# Nanobody variants against a DksA C4-type domain-containing protein

The target is a DksA C4-type domain-containing protein from Bacillales.

Target sequence: MDMNTNEIYSELRKTKQELLQRLEDHNGSPLVKPYILGELKDIESALNKLEKGTFGTCEISGEILPQDLLALIPILKSVEDCQTIRYFFRKT

Starting nanobody, numbered sequentially along the chain: EVQLVESGGGLVQPGGSLRLSCAASGFTFSDYRMSWVRQAPGKGLEWIGRISFKGRAFYNPSLESLVTISRDNSKNTLYLQMNSLRAEDTATYYCARDLGLGAAPSFELMDYWGQGTTVTVSS

Here is the predicted structure of the unmutated complex.
């Protein structure tokens, strides 16, 4: 019991606003822009899932993703991402 | 305006422990995720971990048994506890404000970095 979707939604919106500001920054680096755009795309996908009620499910298989991991990585998309991210198995 | 200042580095014996601090100012600390990153002499950057607004940490698996990241939002301070230190942990340690949300670290999304604090583990 671990994930609060209201907190996740707030976090995603705050991060989106910050990244949009960085895109508008006159001193922003063109080397950084592709990373900002990629992150924004993932954030928008996660926000859409929250609005549709599909947040927290694997976009490939439909399986429920670990809620502890979603609290840490709210733009997590798939079971395969979880398996690549062995990091969540840090001893509790 | 945004400032991150690391402290607590120094000389430590193998097997020892050390706690690093990162003092944040010039922004609303509680609204941002933070990361620790290190760079050993002659090596590239190595991401240590990221901590959420609420204090939940996500770690590089090769380091997760050795480190603990925490934060005190009332003091605008980020911490890195390191235990069982070895010579290979000798590095400059940086704190960074992290705009990234993904599982893979992206140094390009860390928009502000401290100057670093040096840890030397002497055998």
């Amino acid at each position: 019991m671990d994930m609060n979707t209201n907190e996740i939604y707030s976090e995603l919106r705050k991060t989106k606003q910050e990244l949009l500001q960085r895109l508008e920054d006159h001193n922003g680096s063109p080397l950084v822009k592709p990373y900002i755009l990629g992150e924004l795309k993932d954030i928008e996908s996660a926000l859409n899932k929250l609005e549709k009620g599909t947040f927290g499910t694997c976009e490939i298989s439909g399986e429920i993703l670990p809620q502890d991991l979603l609290a840490l990585i709210p733009i997590l998309k798939s079971v395969e991402d979880c398996q690549t991210i062995r990091y969540f198995f840090r001893k509790t | 305006e945004v400032q991150l200042v690391e402290s607590g580095g120094g000389l430590v014996q193998p097997g020892g422990s050390l706690r690093l601090s990162c003092a944040a100012s010039g922004f609303t600390f509680s609204d941002y995720r933070m990361s620790w990153v290190r760079q050993a002499p002659g090596k590239g950057l190595e991401w240590i971990g990221r901590i959420s607004f609420k204090g939940r940490a996500f770690y590089n698996p090769s380091l997760e048994s050795l480190v603990t990241i925490s934060r005190d939002n009332s003091k605008n301070t980020l911490y890195l506890q390191m235990n069982s230190l070895r010579a290979e942990d000798t590095a400059t340690y940086y704190c960074a404000r992290d705009l990234g949300l993904g599982a893979a670290p992206s140094f390009e999304l860390m928009d502000y970095w401290g100057q670093g604090t040096t840890v030397t583990v002497s055998s």

All structures and binding changes here come from a model that predicts and scores each interface, and none is measured.

## 1. What does G102F do in the binder's CDR3?

Predicted affinity is lower. Binder Gly102 only grazes target Glu39, Ile73 and Ile75, and with phenylalanine there the model cannot place the nanobody reliably. A rigid ring may be hard to accommodate at this point in the loop. The starting design remains the parent sequence.

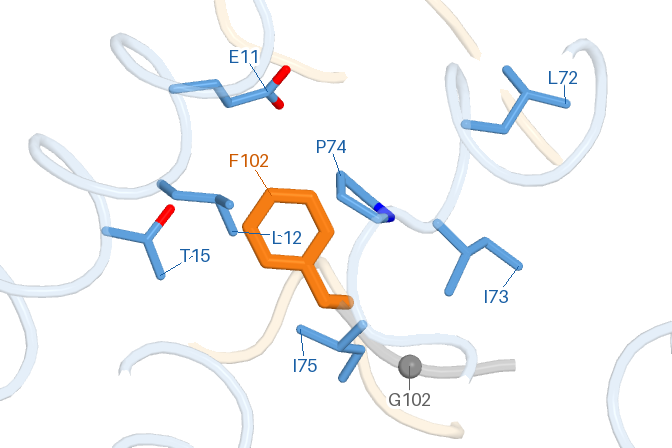
G102F, with the old residue in gray, the new side chain in orange and target residues, including Ile73, Pro74 and Ile75, in blue. Each close-up shows one of several predicted models, with close polar atoms joined by dashes; only those that persist from model to model count as bonds in the text.

## 2. How does S52T in CDR2 fare?

It ranks far higher. Binder Ser52 has no consistent partner, whereas Thr52 rests against target Leu72, and binder Arg33 gains a hydrogen bond to the backbone of that same leucine. Threonine keeps the hydroxyl and adds a methyl group, which plausibly fills a small gap and steadies the neighboring contact. S52T joins the parent sequence.

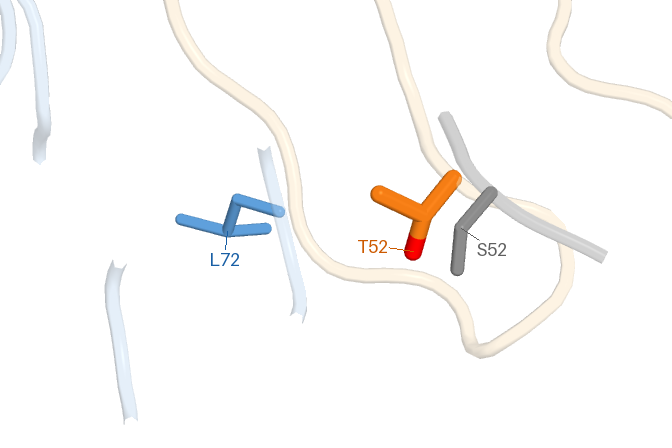
S52T beside target Leu72.

## 3. What happens with R33W in CDR1?

Predicted affinity decreases sharply, and the replacement is dropped. Binder Arg33 forms a salt bridge with target Glu11 as well as its hydrogen bond to the target Leu72 backbone. The tryptophan variant has no dependable binding geometry, probably because a neutral indole cannot take over both jobs of the charged guanidinium group.

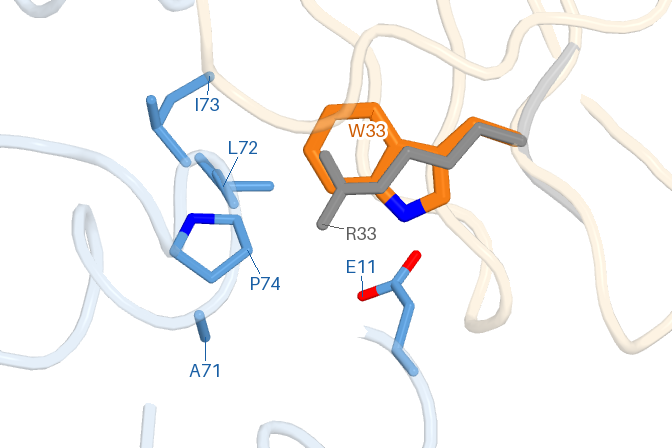
R33W laid onto the parent's pose, near target Glu11, Leu72 and Ile73.

## 4. How does the calculation treat G102V in CDR3?

The variant is strongly disfavored, so glycine stays. The light contacts of binder Gly102 with target Glu39, Ile73 and Ile75 give way to a complex too uncertain to interpret. Valine branches right beside the backbone and may restrict a loop shape that glycine allows.

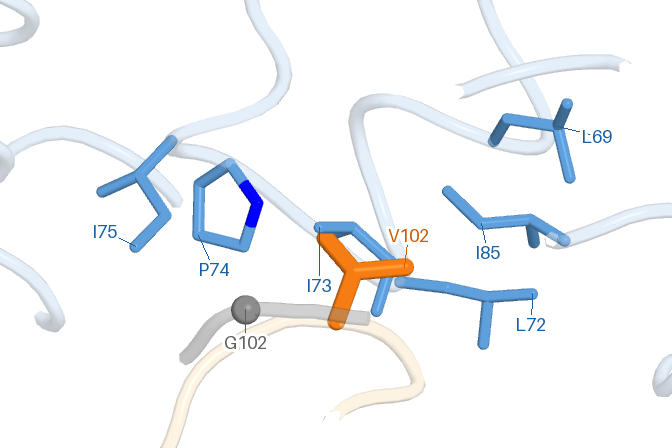
G102V superimposed on the parent's pose, with target Ile73, Ile75 and Ile85.

## 5. What is the effect of L99N in CDR3?

This variant ranks far lower and is set aside. Binder Leu99 lies against target Glu18 and Leu19, but no trustworthy arrangement emerges with asparagine. The likely cost is the loss of nonpolar packing against the target's leucine and the carbon stem of its glutamate.

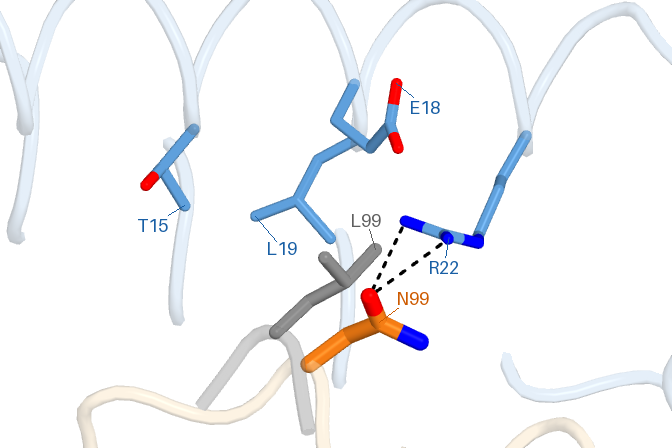
L99N near target Thr15, Glu18, Leu19 and Arg22.

## 6. Where does Y59F in CDR2 rank?

It ranks about level with the parent sequence, which keeps its tyrosine. Binder Tyr59 brushes target Phe88 and Arg90, while Phe59 packs against Arg90. The aromatic ring survives the change, and the hydroxyl appears to matter little in this background.

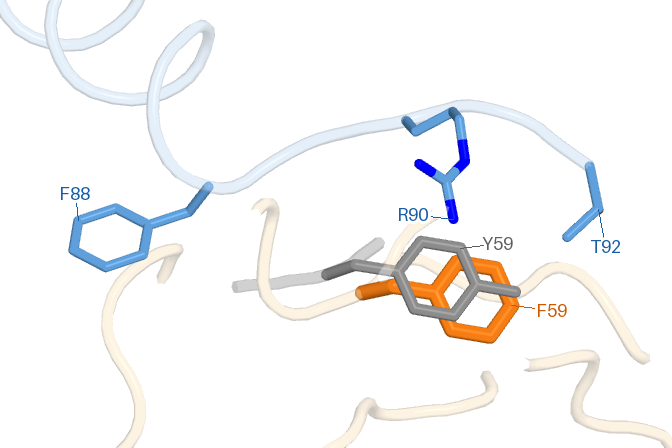
Y59F with target Phe88, Arg90 and Thr92.

## 7. What comes of the CDR3 pair G100R/L109H?

Predicted affinity is much lower, and neither replacement is kept. In the parent sequence, Gly100 lightly touches target Glu39, and binder Leu109 sits against target Tyr35, Ile36 and Glu39. The variant cannot be positioned with confidence. Histidine may suit that largely nonpolar patch poorly, or arginine may disturb the loop, but their effects cannot be separated.

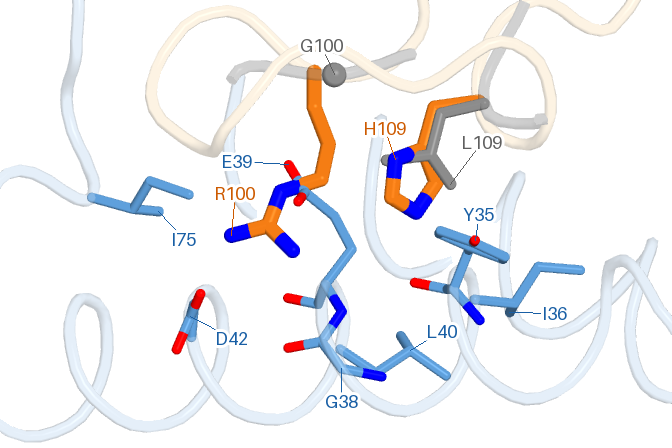
G100R/L109H laid onto the parent's pose, near target Tyr35, Ile36, Glu39 and Asp42.

## 8. How does T52L/F58V in CDR2 compare?

It is far inferior by the score, leaving the parent sequence unchanged. Binder Leu52 still meets target Leu72, but binder Val58 has no steady partner, whereas Phe58 reaches target Phe89.

Elsewhere, binder Arg33 trades its hydrogen bond to the target Leu72 backbone for one to target Thr15. Binder Arg97 loses its salt bridge with target Glu18, and binder Leu101 loses contact with target Pro74. This spread of changes suggests a shifted pose, which either replacement could cause.

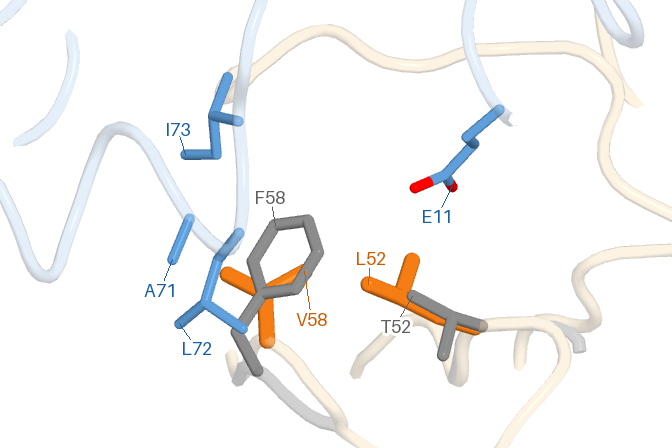
T52L/F58V, with the parent binder laid onto the new pose near target Glu11, Leu72 and Ile73.

## 9. What does L99D do in CDR3?

Predicted affinity decreases steeply, so leucine stays. The model finds no reliable complex to replace the one in which binder Leu99 packs against target Glu18 and Leu19. Aspartate could repel that glutamate, but neutral asparagine also fares badly, so lost hydrophobic contact is the simpler shared explanation.

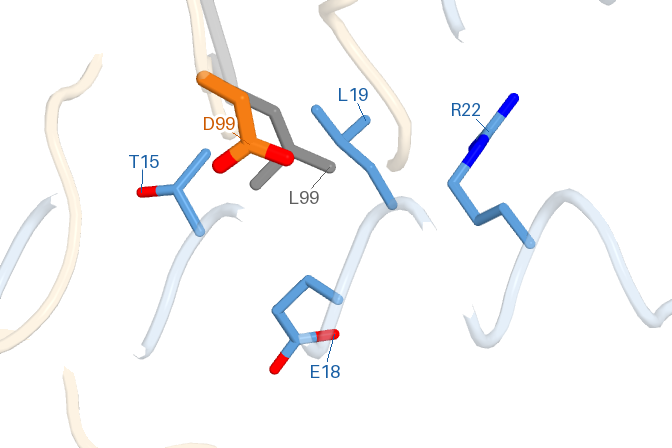
L99D superimposed on the parent's pose, beside target Glu18, Leu19 and Arg22.

## 10. What happens with F53L in CDR2?

Predicted affinity is higher. Binder Leu53 packs against target Glu11 just as Phe53 does, while binder Leu101 loses its contact with that glutamate. The smaller side chain may fit more comfortably, though the contacts do not explain the gain. The parent sequence now carries S52T/F53L.

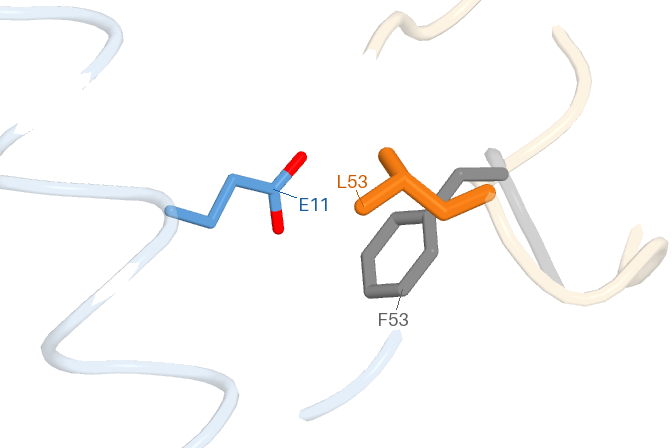
F53L beside target Glu11.

## 11. How does the CDR3 pair G100F/A104G fare?

It is favored by the calculation. Binder Phe100 only skims target Glu39, as glycine does before it. Binder Gly104 comes just within reach of target Phe88, whereas Ala104 has no regular contact.

The clearer changes lie elsewhere. Target Phe88 gains packing from binder framework residue Trp47 and a backbone-to-backbone hydrogen bond with binder Tyr59, and binder Leu101 regains target Glu11. Removing a methyl group may let Phe88 settle closer, although neither replacement is tested alone. Both enter the parent sequence.

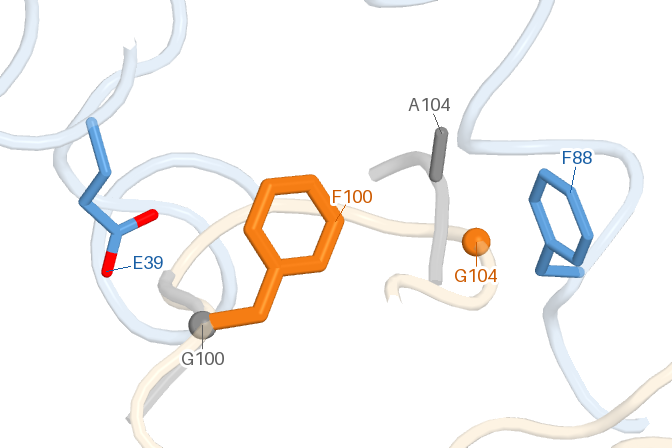
G100F/A104G with target Glu39 and Phe88.

## 12. What is the effect of G104K in CDR3?

The variant ranks lower and is not kept. Binder Lys104 makes fuller contact with target Phe88 than glycine does. However, binder Ala103 loses its packing on that ring, and binder framework residues Glu64 and Val67 lose their backbone hydrogen bonds to target Arg90. The long side chain seems to displace this target loop.

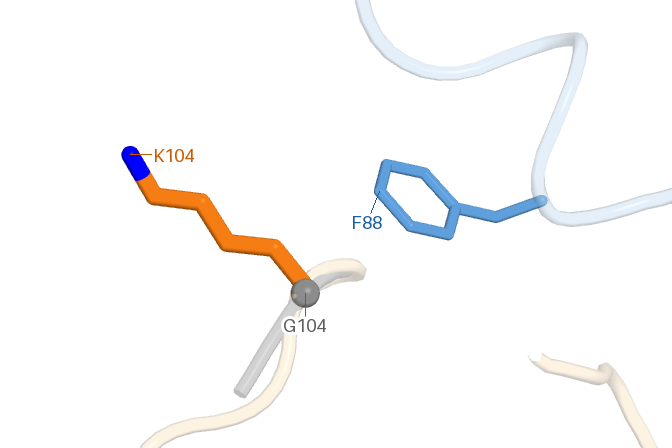
G104K beside target Phe88.

## 13. Where does G102R/A103I in CDR3 rank?

It ranks far below the parent sequence, which stands. Where glycine grazes target Ile73 and Ile75, binder Arg102 packs against Ile75 and forms a salt bridge with target Asp42. Binder Ile103 keeps alanine's contacts with target Ile85 and Phe88 and adds Ile73.

Meanwhile, binder Leu101 loses target Glu11 and Pro74. The added contacts may come at the price of a strained loop, but they do not explain so large a drop or show which replacement is responsible.

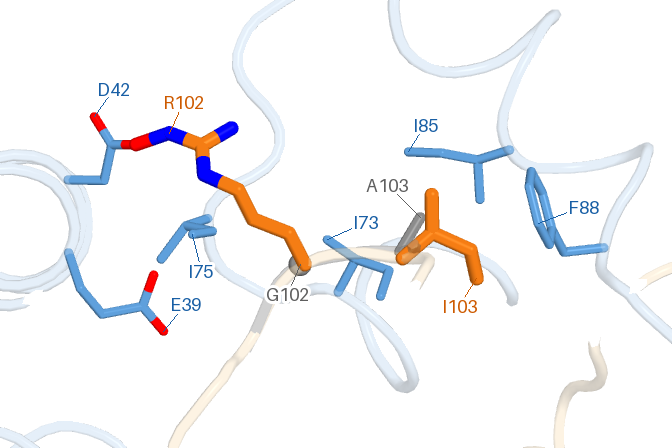
G102R/A103I among target Asp42, Ile73, Ile75, Ile85 and Phe88.

## 14. How does the calculation treat R56G in CDR2?

Predicted affinity is essentially unchanged, and the parent sequence keeps arginine. Binder Arg56 leans on target Leu72, which Gly56 hardly reaches. That packing appears dispensable, perhaps because a flexible arginine gains little from lying on a nonpolar residue.

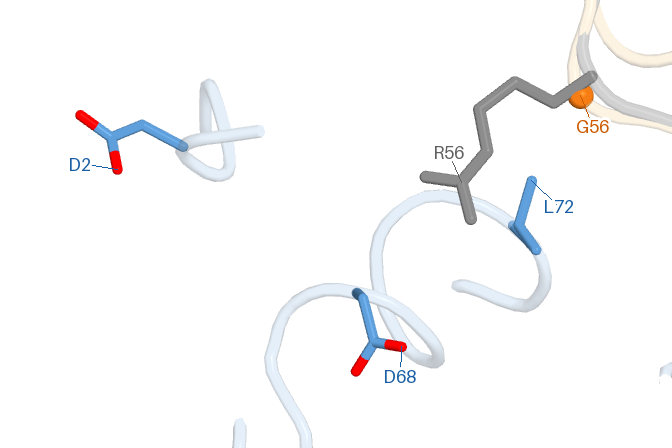
R56G near target Asp2, Asp68 and Leu72.

## 15. What comes of G104M in CDR3?

It is inferior by the score, so glycine remains. Binder Met104 turns a slight touch on target Phe88 into packing, and binder Phe100 now rests on target Glu39. In exchange, Phe88 loses its packing with binder Trp47 and Ala103 and its backbone hydrogen bond with binder Tyr59. Since lysine also ranks lower, bulk is a likelier cause than charge.

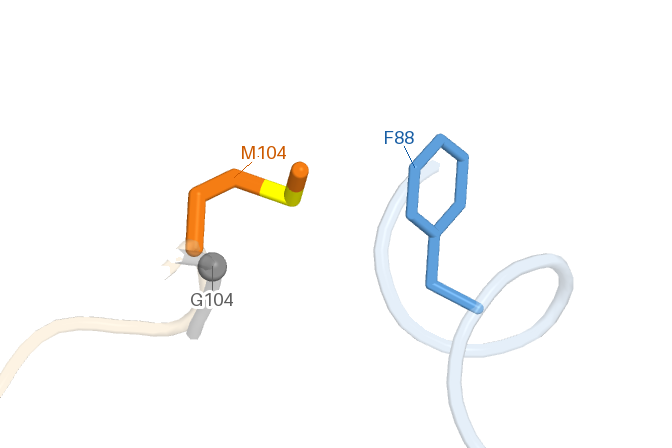
G104M next to target Phe88.

## 16. How does G102M in CDR3 compare?

It ranks about the same and is not carried forward. Binder Met102 packs against target Ile73, Ile75 and Leu76, where glycine only brushes the first two. Binder Leu101 gains packing on target Glu39 but loses Glu11 and Pro74, and binder Phe58 loses target Ile73. These changes seem to cancel. A flexible, unbranched side chain may fit more easily than phenylalanine or valine, although those variants have earlier parent sequences.

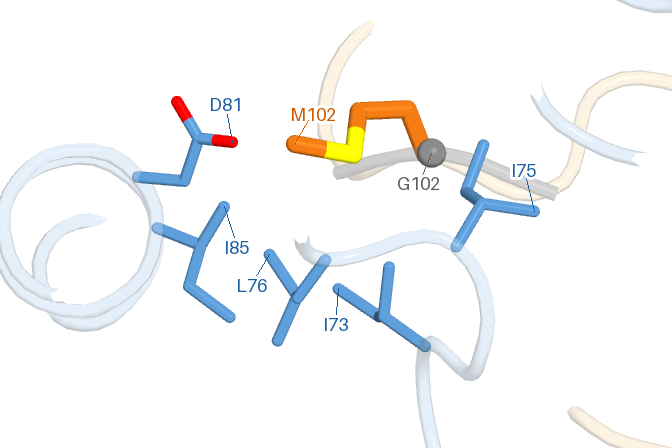
G102M near target Ile73, Ile75 and Leu76.

## Which design ranks highest, and what does this target want?

The best design is variant 11, carrying S52T/F53L/G100F/A104G. Its predicted affinity is far higher than that of the start, and its interface is modelled with confidence.

Final sequence: EVQLVESGGGLVQPGGSLRLSCAASGFTFSDYRMSWVRQAPGKGLEWIGRITLKGRAFYNPSLESLVTISRDNSKNTLYLQMNSLRAEDTATYYCARDLFLGAGPSFELMDYWGQGTTVTVSS

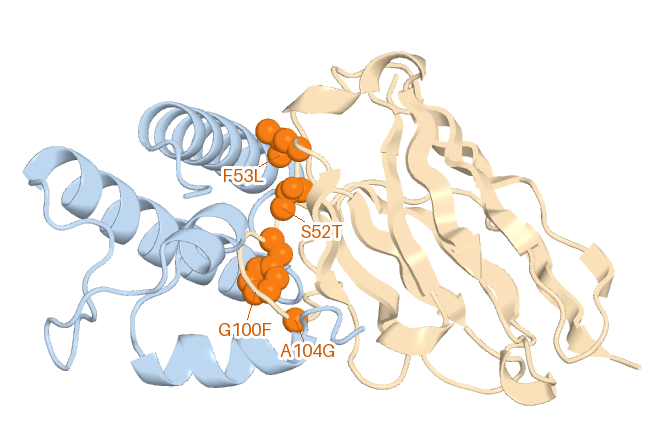
The whole final complex, with the target in pale blue, the binder in pale orange and the side chains that differ from the start as orange spheres.

The predictions favor a binder that meets the target's charged helix with complementary side chains. Binder Arg33 pairs with target Glu11 and bonds to the target Leu72 backbone, and tryptophan is a poor substitute. Binder Asp31, Lys54 and Arg97 form salt bridges with target Lys14, Glu7 and Glu18, respectively, though no variant tests them.

CDR3 leucines supply much of the modelled packing. Binder Leu99 covers target Glu18 and Leu19, where asparagine and aspartate are strongly disfavored. Binder Leu101 sits among target Thr15, Ile43, Pro74 and Ile75, and binder Leu109 lies on target Tyr35 and Ile36. In CDR2, the calculation prefers threonine to serine at 52 and leucine to phenylalanine at 53, while binder Phe58 contacts target Ile73 and Phe89.

The target loop around Phe88 and Arg90 appears to need room to reach binder Trp47, Tyr59 and the nearby framework backbone. The predictions favor binder Gly104, introduced together with Phe100, and disfavor long side chains at 104. At binder position 102, they accept glycine or methionine and disfavor valine and phenylalanine. They also argue against the pairs G100R/L109H, T52L/F58V and G102R/A103I, and against adding a local contact at the expense of those around it.